# An antibody Fv against a Nitrobacteraceae helix-turn-helix regulator

The site on this target, a helix-turn-helix transcriptional regulator from Nitrobacteraceae, is mostly helical and crowded with charge. Acidic and basic side chains lie close together among a few nonpolar residues. A binder has to compensate for stripping water from those groups, and a charge that attracts one may repel its neighbour.

Target sequence: MATDKIPSARMIRAARGLLNMDQAKLGELVGVARRTIIRLEADETEPTNPRRIEVVEAIRDKLQEEHGVRFVYADTTTGEGVVMKRGR

Starting Fv: VH: QVQLVQSGAEVKKPGSSVKVSCKASGGTFSSWTISWVRQAPGQGLEYLGYISPFRGTARYNQKFKGRVTITADKSTSTAYMELSSLRSEDTAVYYCARKDYKSYGKQDIAYWGQGTMVTVSS VL: DVVMTQSPLSLPVTLGQPASISCRSSQSLDDEDGASWLYWFQQRPGQSPRRLIYKVSNRASGVPDRFSGSGSGTDFTLKISRVEAEDVGVYYCMQAYGFPATFGQGTKLEIK

This is the structural model for those sequences.
């Protein structure tokens, strides 16, 4: 069982929506091509490829630390989602 | 300006431990990966492992079999590498290194500290 | 572990002449997205290593354009178009494709 809390494809899409950010810009922020973002956002399965996992982790960390995003992971009472930090 | 400043040189006896510090400045410490690399006198470079300070997760080169512990203290922007059960062949300069801000790769290295000489002798 | 093999290990060069360093890996460094995880570092005498090239061909900030990198798969090359006195030092390739990252043996560049 992994302790990994990485956002799902739809959480990443939601975060970009909140930020009004396109896929090309997101790719630029973490050092990948637009097509890499397109692929990872289209695949709803949990990634197993170590390189894909590293890209998703970079997206999570960049958006949370520098763009005011907080990813909310599903638990027994609430589904997954994305919120902005206060004042953002 | 990104800077990595390491603790001073150490002389140790075999069987003891050493803990080297690496204080990072410039940019956001918690989103960086800090790597540790060593260089024995007159020799090449050897990768020890890394830590992702935001997550606090570390990964170690299995060659060292639990002798290396890498930690970070976000409040002081400082990473640490501890090497235990020291042997004479552990004599080396120990470097910390930070990945490129724009890179997603955990083992990417963009900036190097000044190095810390650790001498193991009886 | 991925084995990185550099050649030559010693490279005496006349000032103003080109230099070329080869680096070969025991397995491909290319990922599924076409990126190659190969880096070049320069270590001047008495100094820490410094990044020259990342991901095969991208020059790091502040690195003169006389330095260039090329290659893919298992074969990579660092070129210096015109060697200057400040280029003396040891050059290392590194792969970051697999864990742990591994380095070549180093190439000592000297002015003859």
């Amino acid at each position: 069982m992994a302790t990994d809390k990485i956002p799902s494809a739809r959480m990443i899409r939601a975060a970009r929506g909140l930020l009004n950010m396109d896929q090309a810009k997101l790719g630029e922020l973490v050092g990948v091509a637009r097509r890499t973002i397109i692929r990872l956002e289209a695949d709803e399965t949990e990634p197993t490829n170590p390189r894909r996992i590293e890209v998703v982790e970079a997206i999570r960390d960049k958006l949370q630390e520098e763009h005011g995003v907080r990813f909310v992971y599903a638990d027994t009472t609430t589904g997954e989602g994305v919120v902005m930090k206060r004042g953002r | 300006q990104v800077q990595l400043v390491q603790s001073g040189a150490e002389v140790k006896k075999p069987g003891s431990s050493v803990k080297v510090s690496c204080k990072a400045s410039g940019g956001t410490f918690s989103s960086w990966t800090i790597s540790w690399v060593r260089q024995a006198p007159g020799q090449g470079l050897e990768y020890l492992g890394y830590i992702s300070p935001f997550r606090g997760t570390a990964r170690y080169n299995q060659k060292f079999k639990g002798r290396v512990t890498i930690t970070a203290d976000k409040s002081t922007s400082t990473a640490y590498m501890e090497l235990s059960s020291l042997r004479s062949e552990d004599t080396a300069v120990y470097y910390c290194a930070r990945k490129d801000y724009k890179s997603y790769g955990k083992q990417d290295i963009a900036y190097w500290g000044q190095g810390t000489m650790v001498t193991v002798s009886s | 572990d991925v084995v990185m093999t550099q050649s030559p290990l010693s490279l005496p060069v006349t000032l103003g002449q080109p230099a070329s360093i080869s680096c070969r890996s025991s397995q491909s460094l290319d990922d599924e997205d076409g990126a190659s995880w190969l880096y070049w570092f320069q270590q001047r005498p008495g100094q820490s290593p410094r990044r020259l090239i990342y991901k095969v061909s991208n020059r790091a900030s502040g690195v003169p354009d006389r330095f260039s990198g090329s290659g893919s798969g298992t074969d990579f090359t660092l070129k210096i178009s015109r060697v200057e006195a400040e280029d003396v030092g040891v050059y290392y390739c590194m792969q970051a494709y697999g864990f742990p990252a591994t380095f070549g043996q180093g190439t000592k560049l000297e002015i003859k």

HC and LC mark residues of the binder's heavy and light chains, numbered sequentially along each chain rather than by an antibody scheme. All structures and shifts in binding are computed, and none is confirmed by measurement. Each trial makes one change to the incumbent, the best design up to that point.

## HC CDR3 at positions 104 and 101

Trial 1. The binder with HC Y104F is predicted to underperform the incumbent, here the starting design. HC Tyr104 rests against target Val32, Glu54 and Val55. Phenylalanine keeps the ring and lacks only the hydroxyl, yet the variant cannot be placed reliably on the target. The hydroxyl may therefore matter, although the contacts reveal no partner for it.

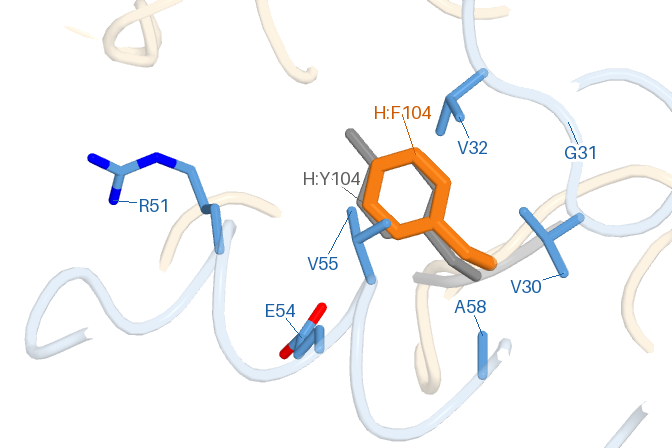
HC Y104F, with the old side chain in gray, the new one in orange and target residues, including Val32, Glu54 and Val55, in blue. Only one of the repeated predictions is pictured each time, with dashes for its possible hydrogen bonds; a bond that most other predictions lack is treated as absent in the text.

Trial 2. Following HC Y104R, predicted binding is reduced. Arginine could in principle pair with target Glu54, but no dependable model of the complex emerges. A flexible, charged side chain is probably a poor substitute for a ring lying against two valines, and tyrosine stays.

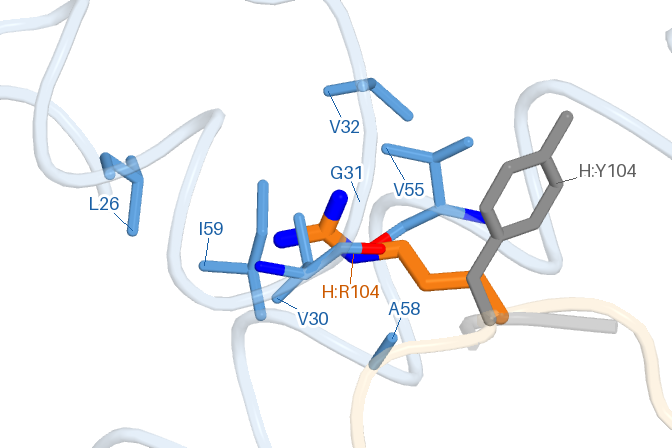
HC Y104R laid onto the earlier design's pose, with target Val30, Val32, Val55 and Ala58.

Trial 3. The sequence containing HC Y101D is predicted to bind far more tightly and becomes the incumbent. HC Tyr101 packs against and hydrogen bonds to target Lys62 and Glu66, whereas aspartate keeps only the backbone hydrogen bond to Lys62. Elsewhere, HC Ser31 gains a hydrogen bond to target Glu66, and HC Arg55 settles against target Asp4. A small acid may suit the nearby lysine while leaving room for neighbouring loops, though no salt bridge to that lysine appears.

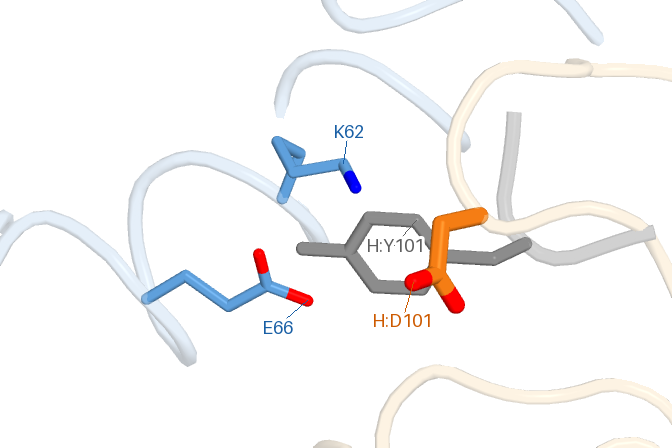
HC Y101D beside target Lys62 and Glu66.

Trial 4. Computed against the new incumbent, HC D101W is strongly negative for binding. The variant has no trustworthy pose, so the fate of the backbone bond to target Lys62 is unknown. Tyrosine and tryptophan both fall far behind aspartate, which suggests that a large aromatic group fits badly here.

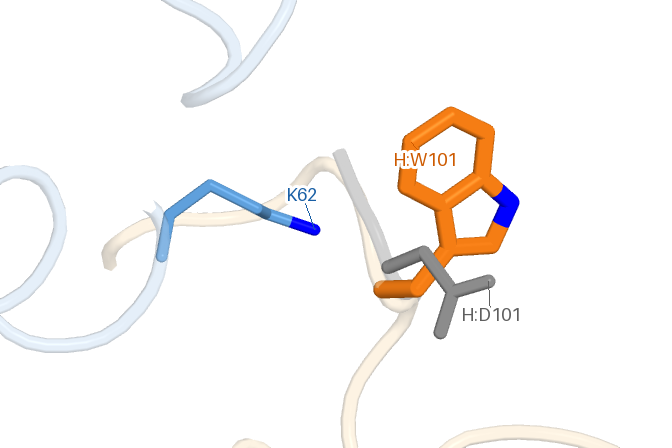
HC D101W beside target Lys62.

Trial 5. For predicted binding, HC D101V is detrimental. Valine preserves the backbone hydrogen bond to target Lys62, and HC Lys102 gains a main-chain bond with target Gly31. Since a compact residue with that backbone contact still falls short, aspartate's charge or polarity probably contributes along with its size. HC Asp101 is retained.

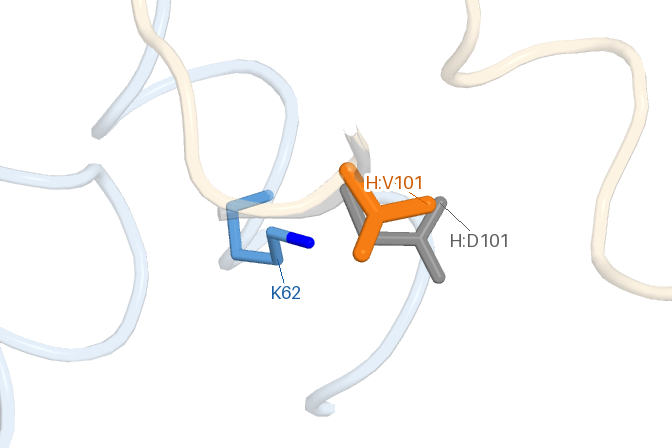
HC D101V with target Lys62.

## The CDR3 loops near target Arg51 and Glu54

Trial 6. The binder with HC G105R is predicted to outbind the incumbent and takes its place. Glycine only grazes target Glu54, while arginine forms a salt bridge with it and packs against both Glu54 and target Arg51. HC Lys106 also gains a backbone hydrogen bond to Glu54. These gains apparently outweigh the positive charge brought near Arg51 and the loss of packing between HC Arg55 and target Asp4, and between LC Trp37 and Arg51.

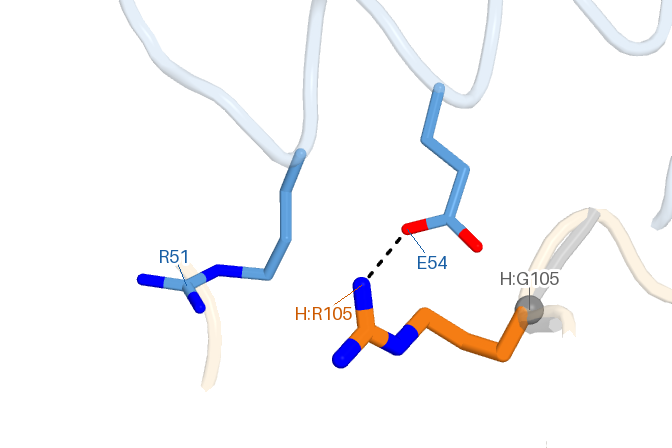
HC G105R with target Arg51 and Glu54.

Trial 7. Following LC Y97D, predicted binding is essentially unaltered. In LC CDR3, the tyrosine hydrogen bonds to target Arg51 and lies against it, and aspartate replaces those contacts with a salt bridge. The two ways of engaging arginine seem to be worth about the same, so the incumbent keeps LC Tyr97.

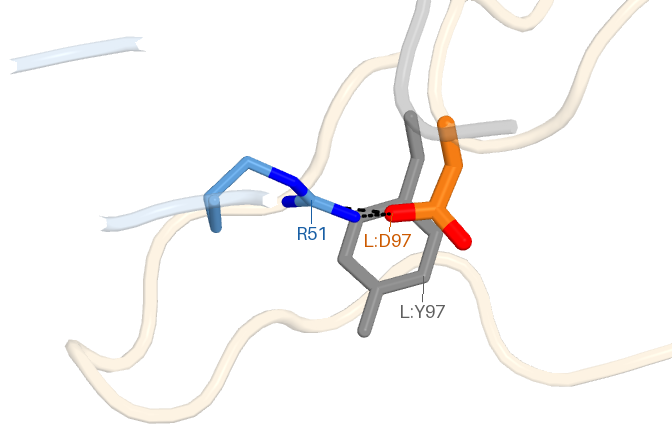
LC Y97D beside target Arg51.

Trial 8. The sequence containing HC R105T is expected to bind much more loosely. Threonine still hydrogen bonds to target Glu54, but the salt bridge and the packing against Glu54 and Arg51 disappear. A short, neutral donor appears unable to replace arginine's reach and charge.

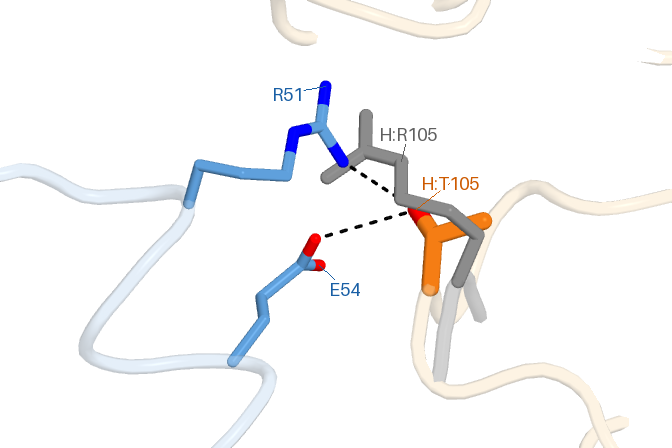
HC R105T with target Arg51 and Glu54.

Trial 9. Computed against the incumbent, HC R105Q is negative for binding. Glutamine is polar and longer than threonine, yet it makes only glancing contact with target Arg51 and Glu54. Removing the like-charge approach to Arg51 does not seem to repay the loss of the salt bridge and packing. HC Arg105 stays.

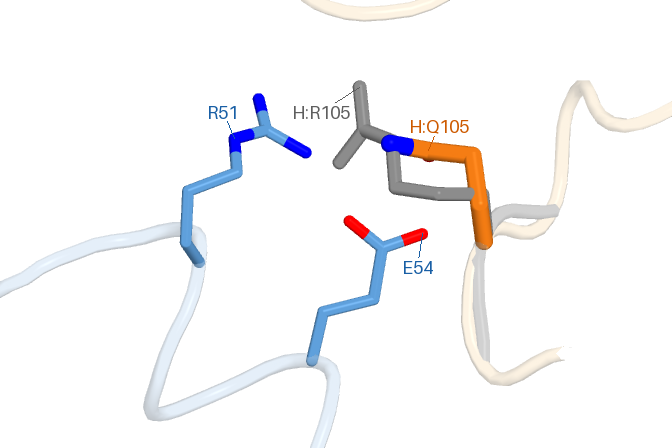
HC R105Q beside target Arg51 and Glu54.

## HC CDR3 along the target's valines

Trial 10. For binding, HC S103L is predicted to be detrimental. Serine scarcely reaches target Val30, and leucine does no better despite its larger nonpolar surface. HC Lys102 loses its salt bridge to target Glu28 while gaining a main-chain bond with target Gly31, and LC Glu32 gains a salt bridge to target Arg51. Leucine may disturb the loop without earning any packing of its own, and serine is kept.

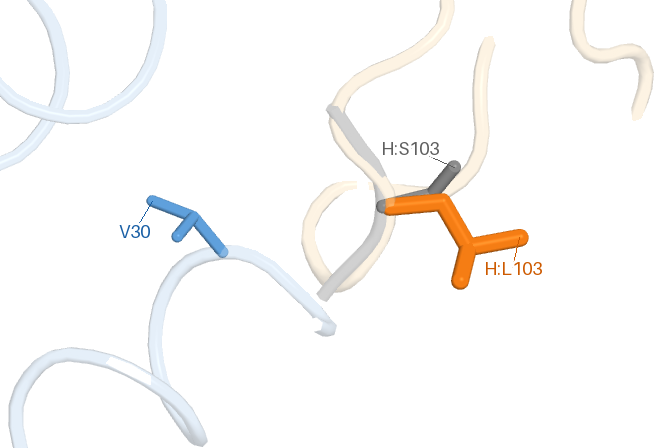
HC S103L beside target Val30.

Trial 11. The binder with HC Y104A is modelled as underperforming the incumbent. Alanine keeps the main-chain hydrogen bond with target Val30 and still touches Val55, but gives up the ring's packing against Val32 and Glu54. The bridge from HC Lys102 to target Glu28 also goes. HC Lys106 gains packing against Glu54 and LC Glu32 pairs with target Arg39, which apparently does not make up the difference.

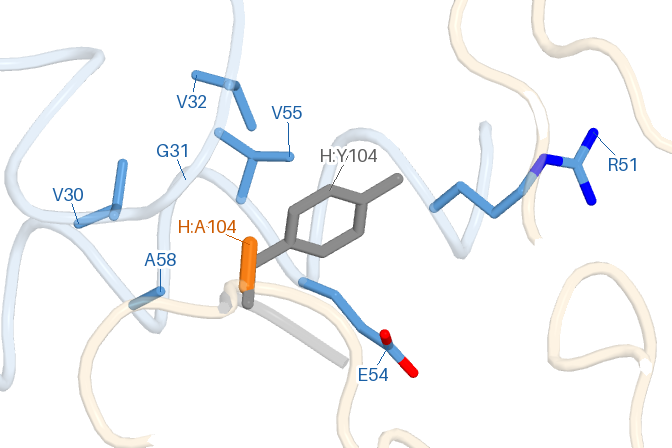
HC Y104A among target Val30, Val32, Glu54 and Val55.

Trial 12. Following HC Y104D, predicted binding is sharply reduced. The complex is too uncertain to assign new contacts. In tyrosine's place, a carboxylate would face target Val32, Val55 and the like-charged Glu54, so desolvation and repulsion are plausible costs on top of losing the ring.

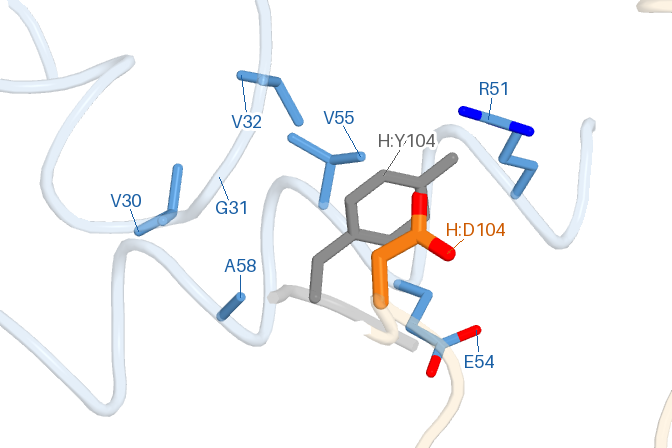
HC Y104D with target Val30, Val32, Glu54 and Val55.

## The CDR1 loops and HC CDR3

Trial 13. The sequence containing HC S30T is predicted to bind about as tightly as the incumbent. In HC CDR1, serine only brushes target Glu65, and threonine, with its extra methyl group, packs against it. The added contact brings no clear benefit, and the change is not carried forward.

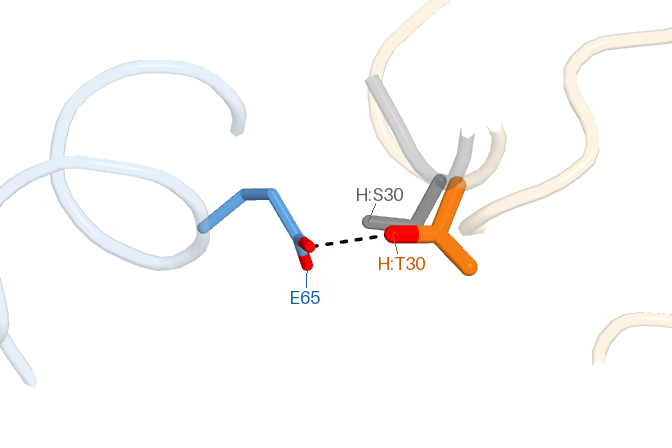
HC S30T beside target Glu65.

Trial 14. Computed against the incumbent, HC R105Y is strongly negative for binding. Tyrosine cannot reproduce arginine's salt bridge to target Glu54, and the variant's placement is unresolved. Taken with glycine, threonine and glutamine, this suggests that neither bulk nor hydrogen bonding substitutes for a long, positively charged side chain.

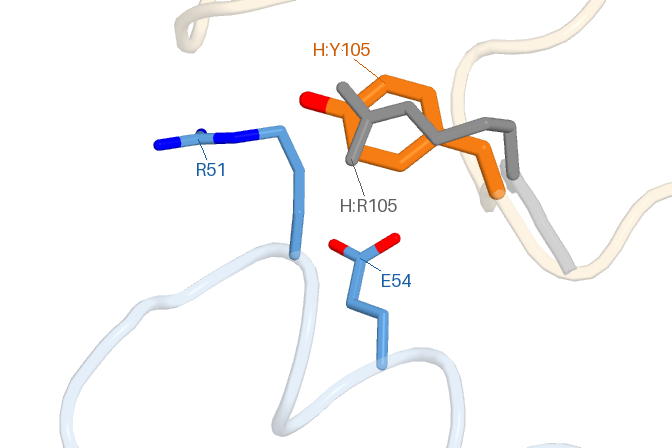
HC R105Y with target Arg51 and Glu54.

Trial 15. For predicted binding, LC E32D is neutral. In LC CDR1, glutamate hydrogen bonds to target Asn49 and forms a salt bridge with target Arg52. Aspartate, one methylene shorter, retains only a faint contact with Asn49. Keeping a negative charge near this basic patch may matter more than the exact pairing. LC Glu32 remains.

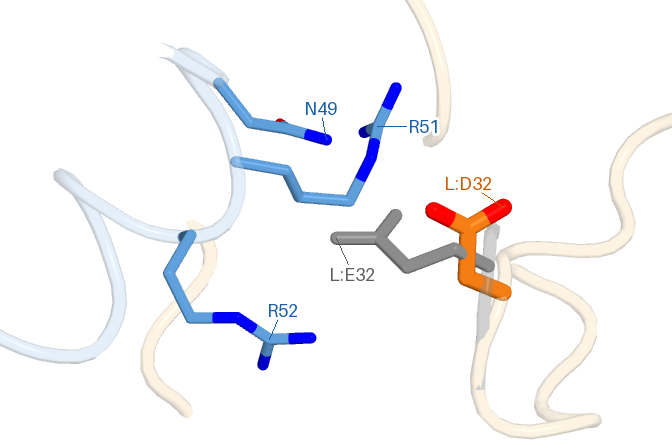
LC E32D with target Asn49, Arg51 and Arg52.

Trial 16. The binder with HC Y104R, now alongside HC Asp101 and HC Arg105, is predicted to fall far below the incumbent. As in trial 2, no reliable pose is found. The change removes the ring that lies against target Val32, Glu54 and Val55, and it may also crowd positive charge beside HC Arg105 and HC Lys106.

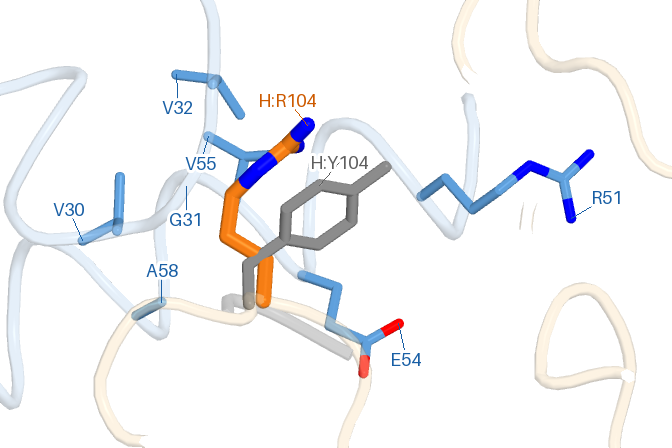
HC Y104R laid onto the earlier design's pose, with target Val32, Arg51, Glu54 and Val55.

Trial 17. Following HC Q107W, predicted binding is enhanced, and the variant becomes the incumbent. Glutamine and tryptophan alike make only marginal contact with target Glu54, so direct contacts do not explain the gain. Elsewhere, LC Asp31 gains packing against target Arg51, and LC Glu32 and LC Asp33 form salt bridges with it. HC Arg105 loses its like-charge approach to Arg51 as well as its packing against Glu54, and HC Lys106 loses its backbone bond to Glu54. Tryptophan may act indirectly, by shifting how the loops sit around Arg51.

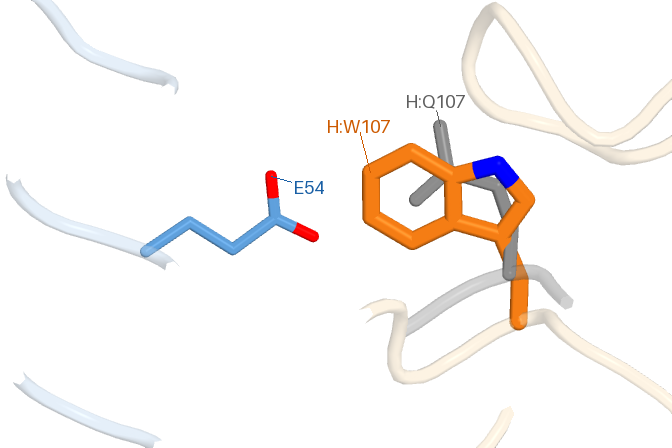
HC Q107W beside target Glu54.

## The whole interface

The best design carries HC Y101D, HC G105R and HC Q107W. It is predicted to bind far better than the start, and its interface is modelled with confidence.

Final Fv: VH: QVQLVQSGAEVKKPGSSVKVSCKASGGTFSSWTISWVRQAPGQGLEYLGYISPFRGTARYNQKFKGRVTITADKSTSTAYMELSSLRSEDTAVYYCARKDDKSYRKWDIAYWGQGTMVTVSS VL: DVVMTQSPLSLPVTLGQPASISCRSSQSLDDEDGASWLYWFQQRPGQSPRRLIYKVSNRASGVPDRFSGSGSGTDFTLKISRVEAEDVGVYYCMQAYGFPATFGQGTKLEIK

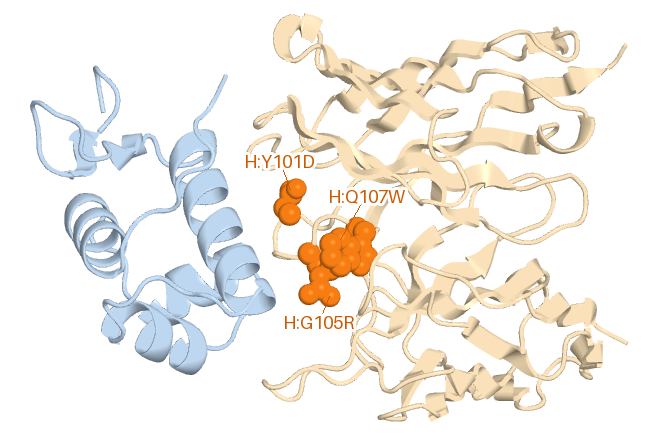
The final complex, with the target in pale blue, the binder in pale orange and the side chains that differ from the start as orange spheres.

The predictions favor an aromatic anchor surrounded by matched charges. HC Tyr104 is that anchor, packing against target Val32, Arg51, Glu54 and Val55 while its backbone bonds with Val30. Around it, HC Lys102, Arg105 and Lys106 pair with target Glu28, Glu54 and Glu57 respectively, although only the arginine is tested by substitution. HC position 101 does best with a small acid near target Lys62, and HC position 107 does better with tryptophan than glutamine, probably indirectly.

Acidic LC CDR1 meets the target's basic patch, with LC Asp31, Glu32 and Asp33 gathered around target Arg51 and LC Asp33 also engaging target Arg35, Thr36 and Arg39. In HC CDR2, which no trial alters, Phe54 lies against target Asp61 and Glu65, and Arg55 pairs with target Asp4 and Asp61. HC S30T, LC E32D and LC Y97D are each tolerated without predicted gain.

The predictions argue against replacing HC Tyr104, even with phenylalanine, and against aromatics or valine at HC position 101, leucine at HC position 103 and uncharged residues at HC position 105.